# Reworking a nanobody against a TfoX/Sxy family protein

The target is a TfoX/Sxy family protein from a Thermoleophilia bacterium, possibly one domain of a longer chain: MSPGTGAPEGMRNIGPTTAKWLTEVGIDSPERLRRVGAAEAYRMIKAWRPWDVTLILLWALEGAINDIDWIDVSPERRLELRREVDEVEPD

The binder is a nanobody, a single antibody domain that makes contact mainly through three loops, CDR1, CDR2 and CDR3: EVQLQASGGGLVQAGGSLRLSCAASRSIADAYLAGWYRQAPGKQRELVASITLLGLTNYPDSVKGRFAISRDNAENTVYLQMNSLKPEDTAVYYCNTAFGGGRDFWGQGTQVTVSS

Both chains are numbered sequentially from the first residue shown. The nanobody sits against target helices carrying Glu24, Val25, Glu40, Arg43, Met44, Ala47 and Trp48, and against loop residues Arg49, Pro50, Trp51 and Pro90. It is a mixed surface: greasy and aromatic in the middle, with charges around it.

In the starting model, binder residues Tyr32 and Leu33 (CDR1) cover Val25, Met44, Ala47 and Trp48. Ser50, Thr52, Leu56 and Asn58 (CDR2) gather around Trp48, while framework residues Leu47 and Pro60 rest on the Pro50–Trp51 loop. In CDR3, the backbone of Gly101 hydrogen-bonds to Glu40.

Every structure and every outcome here is computed; nothing has been measured at the bench. Each variant is compared with the current lead, which at first is the starting design.

1. The first variant pairs L33W in CDR1 with T52V in CDR2. Leu33 lies against the target's Ala47 and Trp48, and Thr52 also touches Trp48. In the model, the pair renders the binder less sticky toward the target, so the lead stays. The predicted pose is too uncertain to yield new contacts. One possible reason is that the much bulkier tryptophan fits poorly where leucine sat, but the two mutations are not separated.

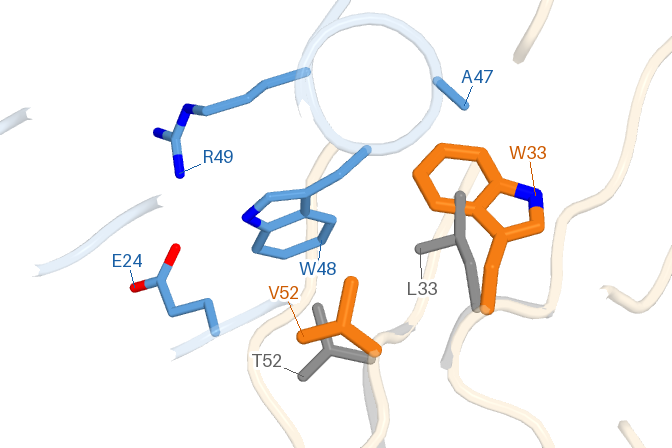
L33W and T52V laid onto the earlier design's pose, with the old side chains in gray, the new ones in orange and target residues Glu24, Ala47, Trp48 and Arg49 in blue. Only one of the repeated predictions is pictured each time, with dashes for its possible hydrogen bonds; some don't hold up in repeat predictions, and the text doesn't count them.

2. Next come I51L in CDR2 and G101R in CDR3. Ile51 only grazes the target's Trp48; Gly101 gives a backbone hydrogen bond to Glu40. If the binder undergoes both changes, its complex with the target is predicted to form less readily, and the lead is kept. No reliable contacts can be read from the model. Arginine's opposite charge to Glu40 might have looked helpful, but it brings no predicted benefit in this pairing.

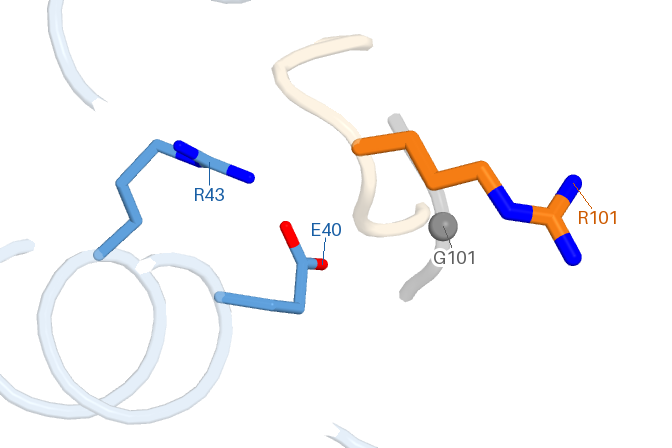
G101R near target residues Glu40 and Arg43.

3. G101N changes the same CDR3 glycine alone, again starting from a backbone hydrogen bond to the target's Glu40. With it in place, the binder is predicted to match the current lead, and the mutation is not carried forward. The backbone bond to Glu40 persists. That probably explains the even result, since the asparagine side chain adds no contact of its own.

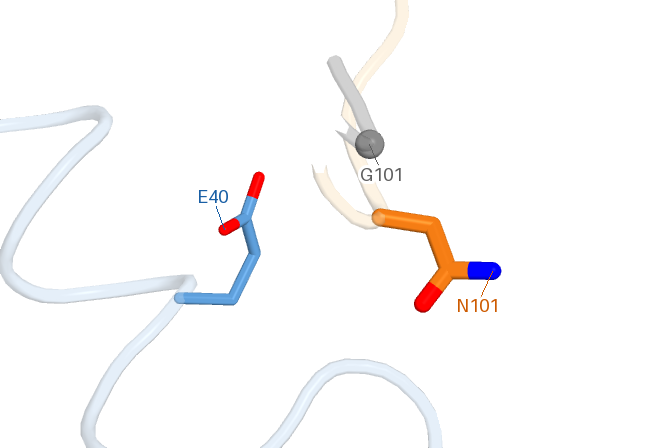
G101N beside target residue Glu40.

4. This variant joins Y32F in CDR1 to G100V in CDR3. Tyr32 lies on the target's Val25 and Met44, while Gly100 merely brushes Glu40. The variant's predicted binding outperforms the current lead, and it becomes the new lead. Phe32 keeps both of Tyr32's contacts, Val100 now covers Met44, and the backbone of neighboring Gly102 gains a hydrogen bond to Glu40. Extra greasy contact with Met44 is a plausible reason, although the share owed to each mutation is unknown.

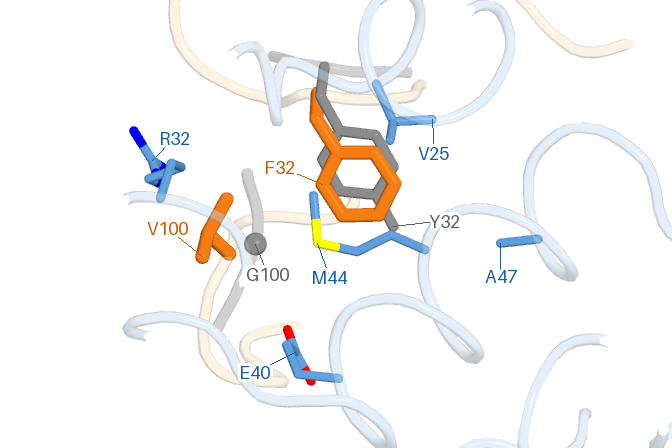
Y32F and G100V with target residues Val25, Arg32, Glu40, Met44 and Ala47.

5. G101S returns to the CDR3 glycine whose backbone bonds to the target's Glu40. Predicted outcome: loss of affinity, and the lead is unchanged. The model gives no dependable placement for the serine. Nor do the contacts explain the drop, given that the larger asparagine was tolerated here in the earlier lead.

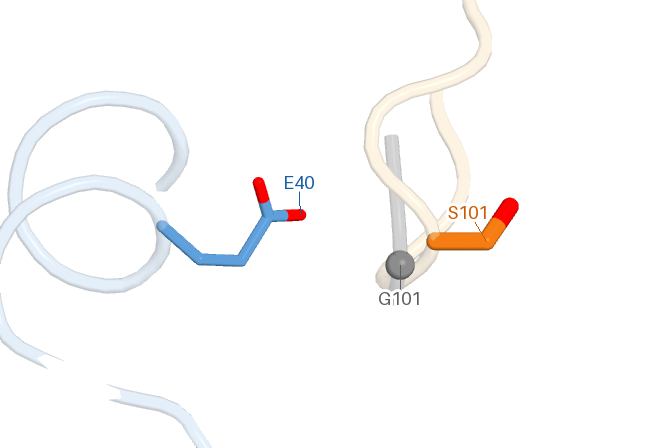
G101S beside target residue Glu40.

6. Two aromatic positions change together: Y59F at the end of CDR2 and F99G at the start of CDR3. Tyr59 lightly touches the target's Trp51, and Phe99 lightly touches Glu40. In the model, this pair renders the binder far less sticky toward the target, and the lead stays. No trustworthy pose remains. Replacing Phe99 with glycine removes a whole aromatic side chain and may loosen CDR3, but Y59F could contribute too.

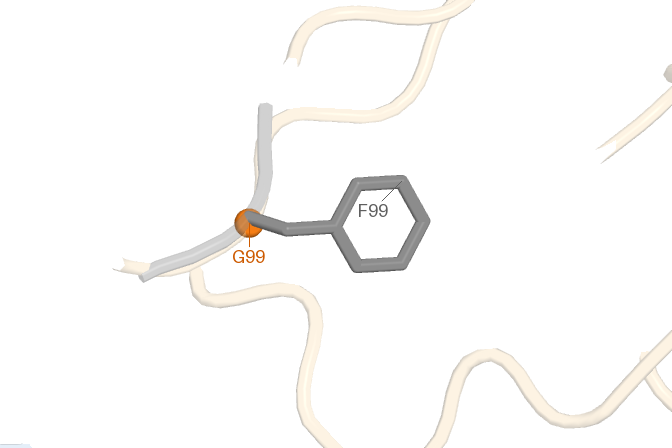
F99G, with no target residue close enough to be drawn.

7. F32L in CDR1 is combined with G101I in CDR3. Phe32 covers the target's Val25 and Met44, and Gly101 holds its backbone bond to Glu40. If the binder undergoes both mutations, its complex is predicted to form much less readily, so neither is kept. The interface cannot be placed with confidence. Leucine is greasy but lacks phenylalanine's flat ring, which may matter here; the isoleucine may be equally to blame.

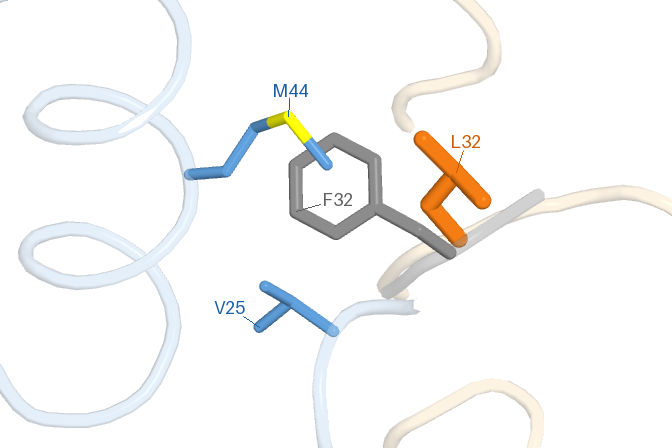
F32L laid onto the earlier design's pose, with target residues Val25 and Met44.

8. V100K changes one CDR3 residue, the valine lying on the target's Met44. With lysine in place, the binder is predicted to underperform the current lead by a wide margin, and valine remains. The lysine has no reliable modelled position. Since this is a single change, the predicted loss belongs to it. A positively charged side chain is likely a poor replacement for a greasy one against methionine.

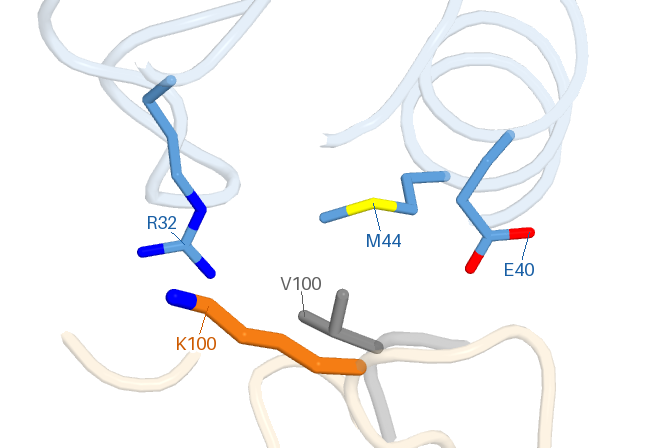
V100K laid onto the earlier design's pose, with target residues Arg32, Glu40 and Met44.

9. F32A trims the CDR1 phenylalanine, which rests on the target's Val25 and Met44, down to a single methyl group. The variant's predicted binding underperforms the current lead, and Phe32 stays. No firm contacts can be assigned to the alanine. The likely reason is simple: it is too small to cover the greasy surface that the aromatic ring covers.

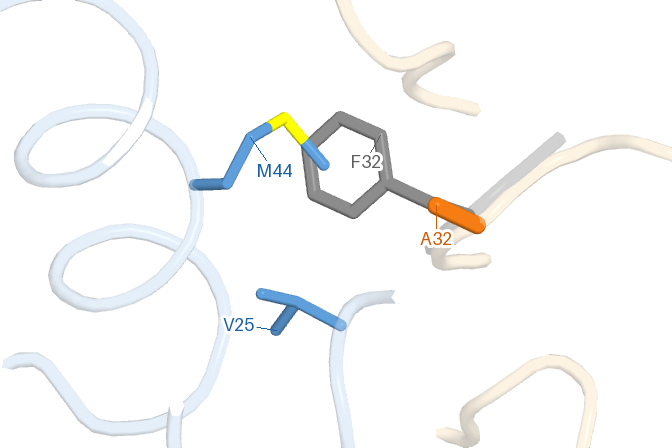
F32A with target residues Val25 and Met44.

10. T52N and L53Q are neighboring changes in CDR2. Thr52 touches the target's Trp48, whereas Leu53 has no steady contact. Predicted outcome: large gain of affinity, making this the new lead. Asn52 stays against Trp48 and its side chain adds a hydrogen bond to the backbone of Glu24. Ser50's side chain also gains one to the backbone of Trp48. Gln53 still touches nothing steadily, so the new polar contacts point toward Asn52, but the mutations were not tested apart.

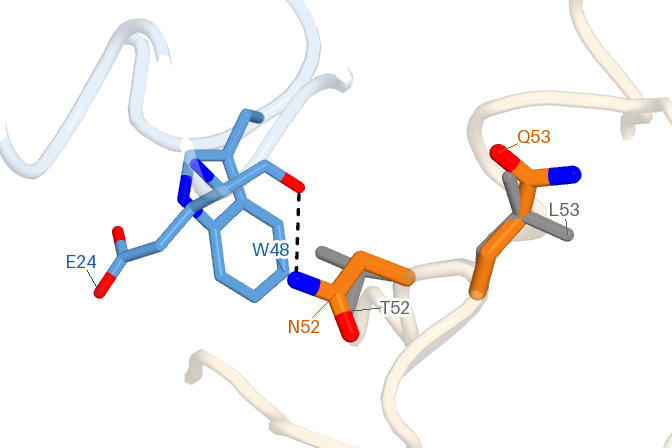
T52N and L53Q with target residues Glu24 and Trp48.

11. Two adjacent CDR1 residues change: F32L and L33V. Phe32 covers the target's Val25 and Met44; Leu33 covers Ala47 and Trp48. In the model, the pair renders the binder far less sticky toward the target, and the lead holds. Leu32 keeps only Met44, Val33 keeps only Trp48, and the binder's Val100 loses Met44. The smaller side chains probably leave part of the greasy surface uncovered.

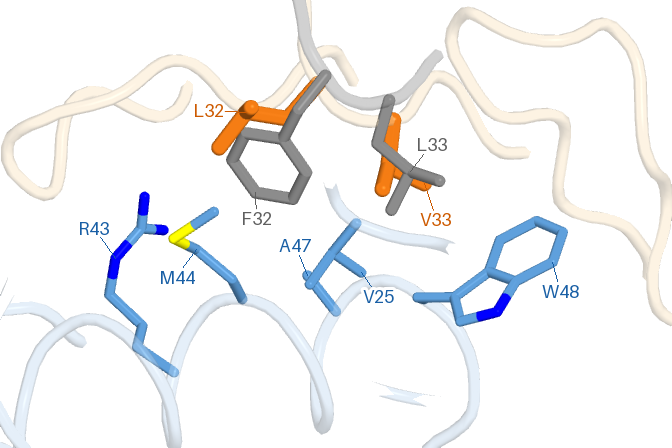
F32L and L33V with target residues Val25, Arg43, Met44, Ala47 and Trp48.

12. S50D in CDR2 is joined by D104T in CDR3. Ser50's side chain hydrogen-bonds to the backbone of the target's Trp48 and touches its side chain, while Asp104 forms a salt bridge with Arg43. If the binder undergoes both mutations, its complex is predicted to form much less readily, and the lead is unchanged. The pose is not dependable. Threonine has no charge with which to keep the Arg43 salt bridge, a likely part of the loss, though S50D may weigh as much.

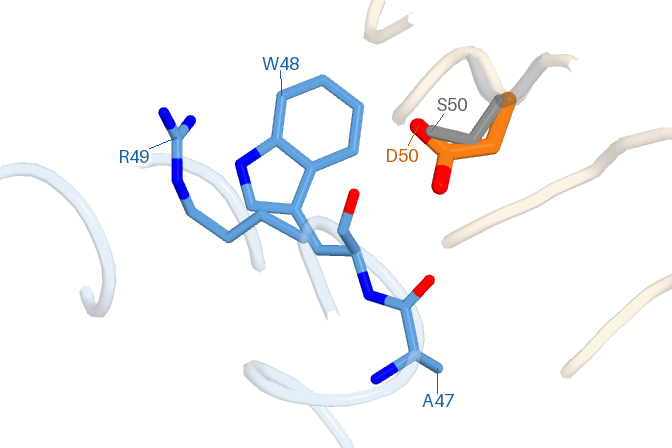
S50D laid onto the earlier design's pose, with target residues Ala47, Trp48 and Arg49.

13. Q53N in CDR2 accompanies D104E in CDR3. Gln53 has no steady contact; Asp104 pairs with the target's Arg43. With both in place, the binder is predicted to underperform the current lead, which remains. Asn53 still makes no steady contact, and Glu104 lies against Pro90 instead of pairing with Arg43. The charge is the same, but the longer side chain apparently ends up elsewhere, which may cost the salt bridge.

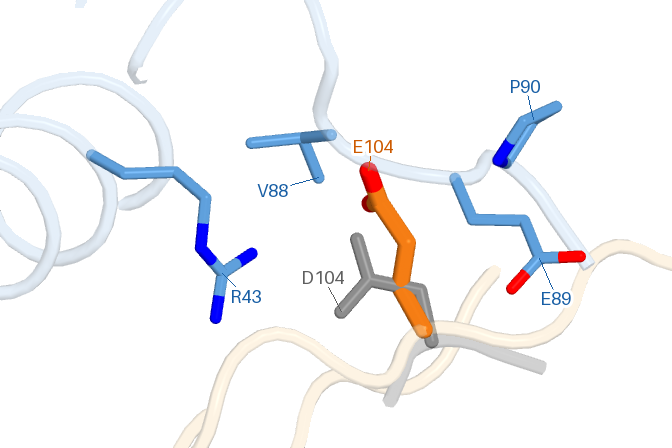
D104E with target residues Arg43, Val88, Glu89 and Pro90.

14. L56R in CDR2 is paired with V100I in CDR3. Leu56 covers the target's Glu24 and Trp48, and Val100 covers Met44. The variant's predicted binding falls far short of the current lead, so both original residues stay. Arg56 gains a salt bridge with Glu24 and keeps Trp48, but sits near the like-charged Lys20; Ile100 still covers Met44. Repulsion from Lys20 may offset the new salt bridge, though the contacts alone hardly account for so large a drop.

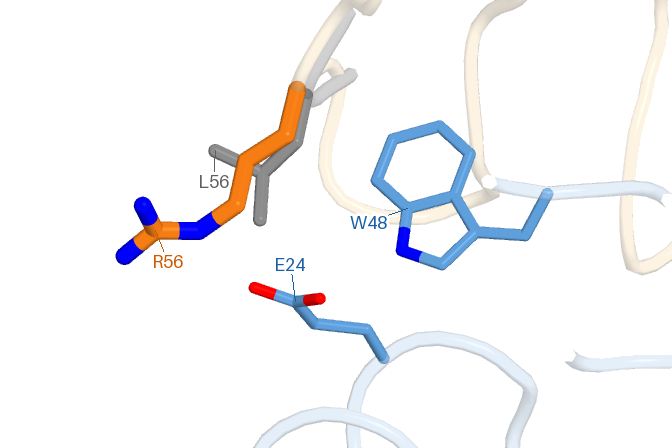
L56R with target residues Glu24 and Trp48.

15. L33M is a single change in CDR1, where Leu33 rests on the target's Ala47 and Trp48. Predicted outcome: gain of affinity, and the variant becomes the new lead. Met33 keeps both contacts, and neighboring Phe32 now reaches Ala47 as well. Methionine's long, flexible, greasy side chain probably suits this surface.

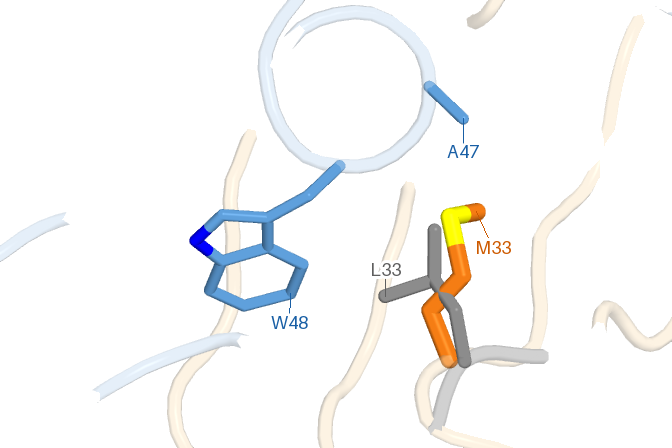
L33M with target residues Ala47 and Trp48.

16. N58G in CDR2 comes with G101R in CDR3. Asn58's side chain hydrogen-bonds to the backbone of the target's Trp48 and lies on Trp48 and Trp51; Gly101's backbone bonds to Glu40. In the model, the variant is far less sticky toward the target, and the lead stays. Gly58 scarcely reaches either tryptophan. Arg101 keeps the Glu40 bond and adds one to the backbone of Val36, but Phe32 loses Val25, Gly102 loses Glu40 and Asp104 loses Arg43. The new arginine contacts seem not to repay what disappears around them.

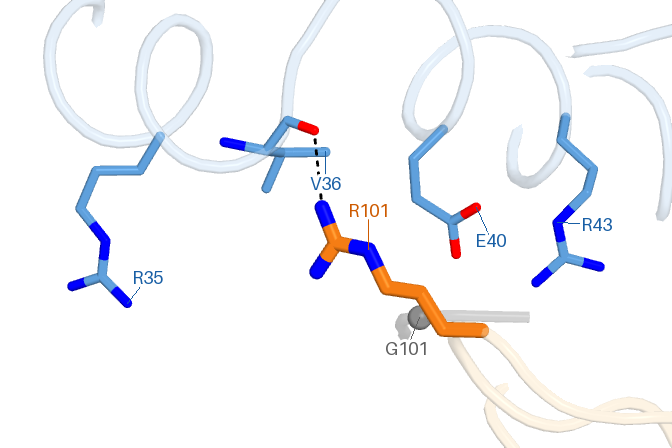
G101R with target residues Arg35, Val36, Glu40 and Arg43.

17. S50T and N58S both fall in CDR2. The side chains of Ser50 and Asn58 each hydrogen-bond to the backbone of the target's Trp48, and Asn58 also touches Trp51. If the binder undergoes both mutations, its complex is predicted to form much less readily, and neither is adopted. No confident contacts survive in the model. Both replacements are still polar, so polarity alone is evidently not enough; size may matter, but the contacts cannot settle it.

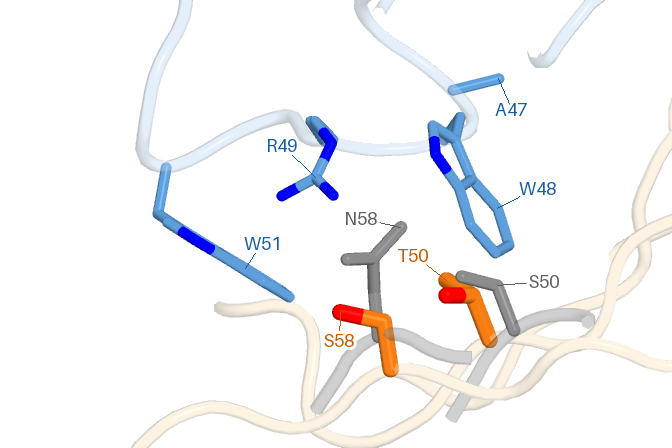
S50T and N58S with target residues Ala47, Trp48, Arg49 and Trp51.

18. N58I in CDR2 is combined with G102S in CDR3. Asn58 bonds to the backbone of the target's Trp48 and lies on Trp48 and Trp51, while Gly102's backbone bonds to Glu40. With both in place, the binder is predicted to underperform the current lead, which is retained. Ile58 still covers both tryptophans and adds Arg49, but cannot make a side-chain hydrogen bond. Ser102 only skims Arg43. The lost hydrogen bonds are the likeliest reason.

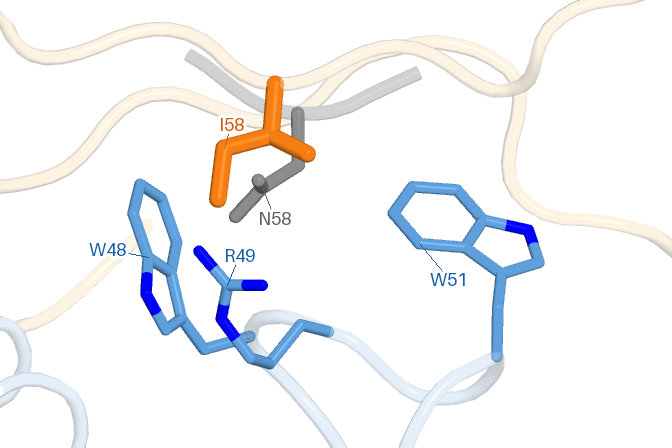
N58I with target residues Trp48, Arg49 and Trp51.

19. N58R in CDR2 is tested with V100E in CDR3. Asn58 has the same Trp48 and Trp51 contacts as before, and Val100 covers the target's Met44. The variant's predicted binding underperforms the current lead by a wide margin, and the lead stands. Arg58 touches Trp48, Arg49 and Trp51 and pairs with Asp52, but lies near the like charge of Arg49. Glu100 pairs with Arg32 while still touching Met44. Two new salt bridges do not rescue the prediction; losing Asn58's hydrogen bond may be part of the reason.

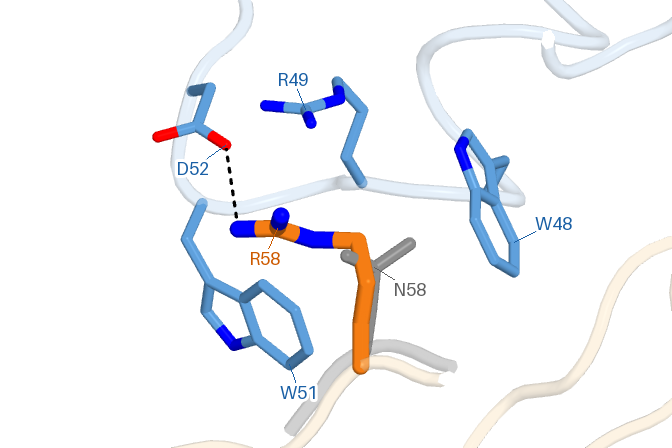
N58R with target residues Trp48, Arg49, Trp51 and Asp52.

The best design overall is therefore the L33M variant, which carries Y32F, L33M, T52N, L53Q and G100V relative to the start and is predicted to bind far better than it: EVQLQASGGGLVQAGGSLRLSCAASRSIADAFMAGWYRQAPGKQRELVASINQLGLTNYPDSVKGRFAISRDNAENTVYLQMNSLKPEDTAVYYCNTAFVGGRDFWGQGTQVTVSS

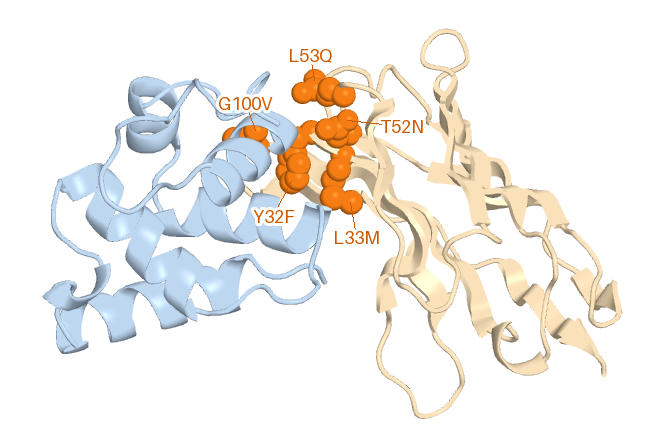
The whole final complex, with the target in pale blue, the binder in pale orange and the side chains that differ from the start as orange spheres.

**What this target wants from a binder**

The predictions favor a greasy CDR1 over Val25, Met44, Ala47 and Trp48. Position 32 wants an aromatic ring: alanine alone lowers the prediction, and leucine fares badly in both pairings. Position 33 wants a flexible, medium-sized greasy side chain, with methionine ahead of leucine; tryptophan and valine appear only in losing pairs.

Around Trp48, CDR2 needs small polar side chains that can reach the target's backbone. Serine at 50 and asparagine at 58 do this, and every replacement tried there belongs to a losing pair. Asparagine at 52 looks valuable for its bond to Glu24, though it arrived with L53Q. Leucine at 56 seems a safer choice than arginine.

In CDR3, position 100 favors valine against Met44, and lysine there is clearly unfavorable. Glycines at 101 and 102 offer backbone bonds to Glu40; asparagine at 101 was neutral in the starting design, but serine was not in a later lead. Aspartate at 104 suits Arg43, with the evidence again coming from paired changes.

Above all, the predictions advise against trading established contacts for new charges: added salt bridges to Glu24, Arg32 or Asp52 never came with a predicted gain.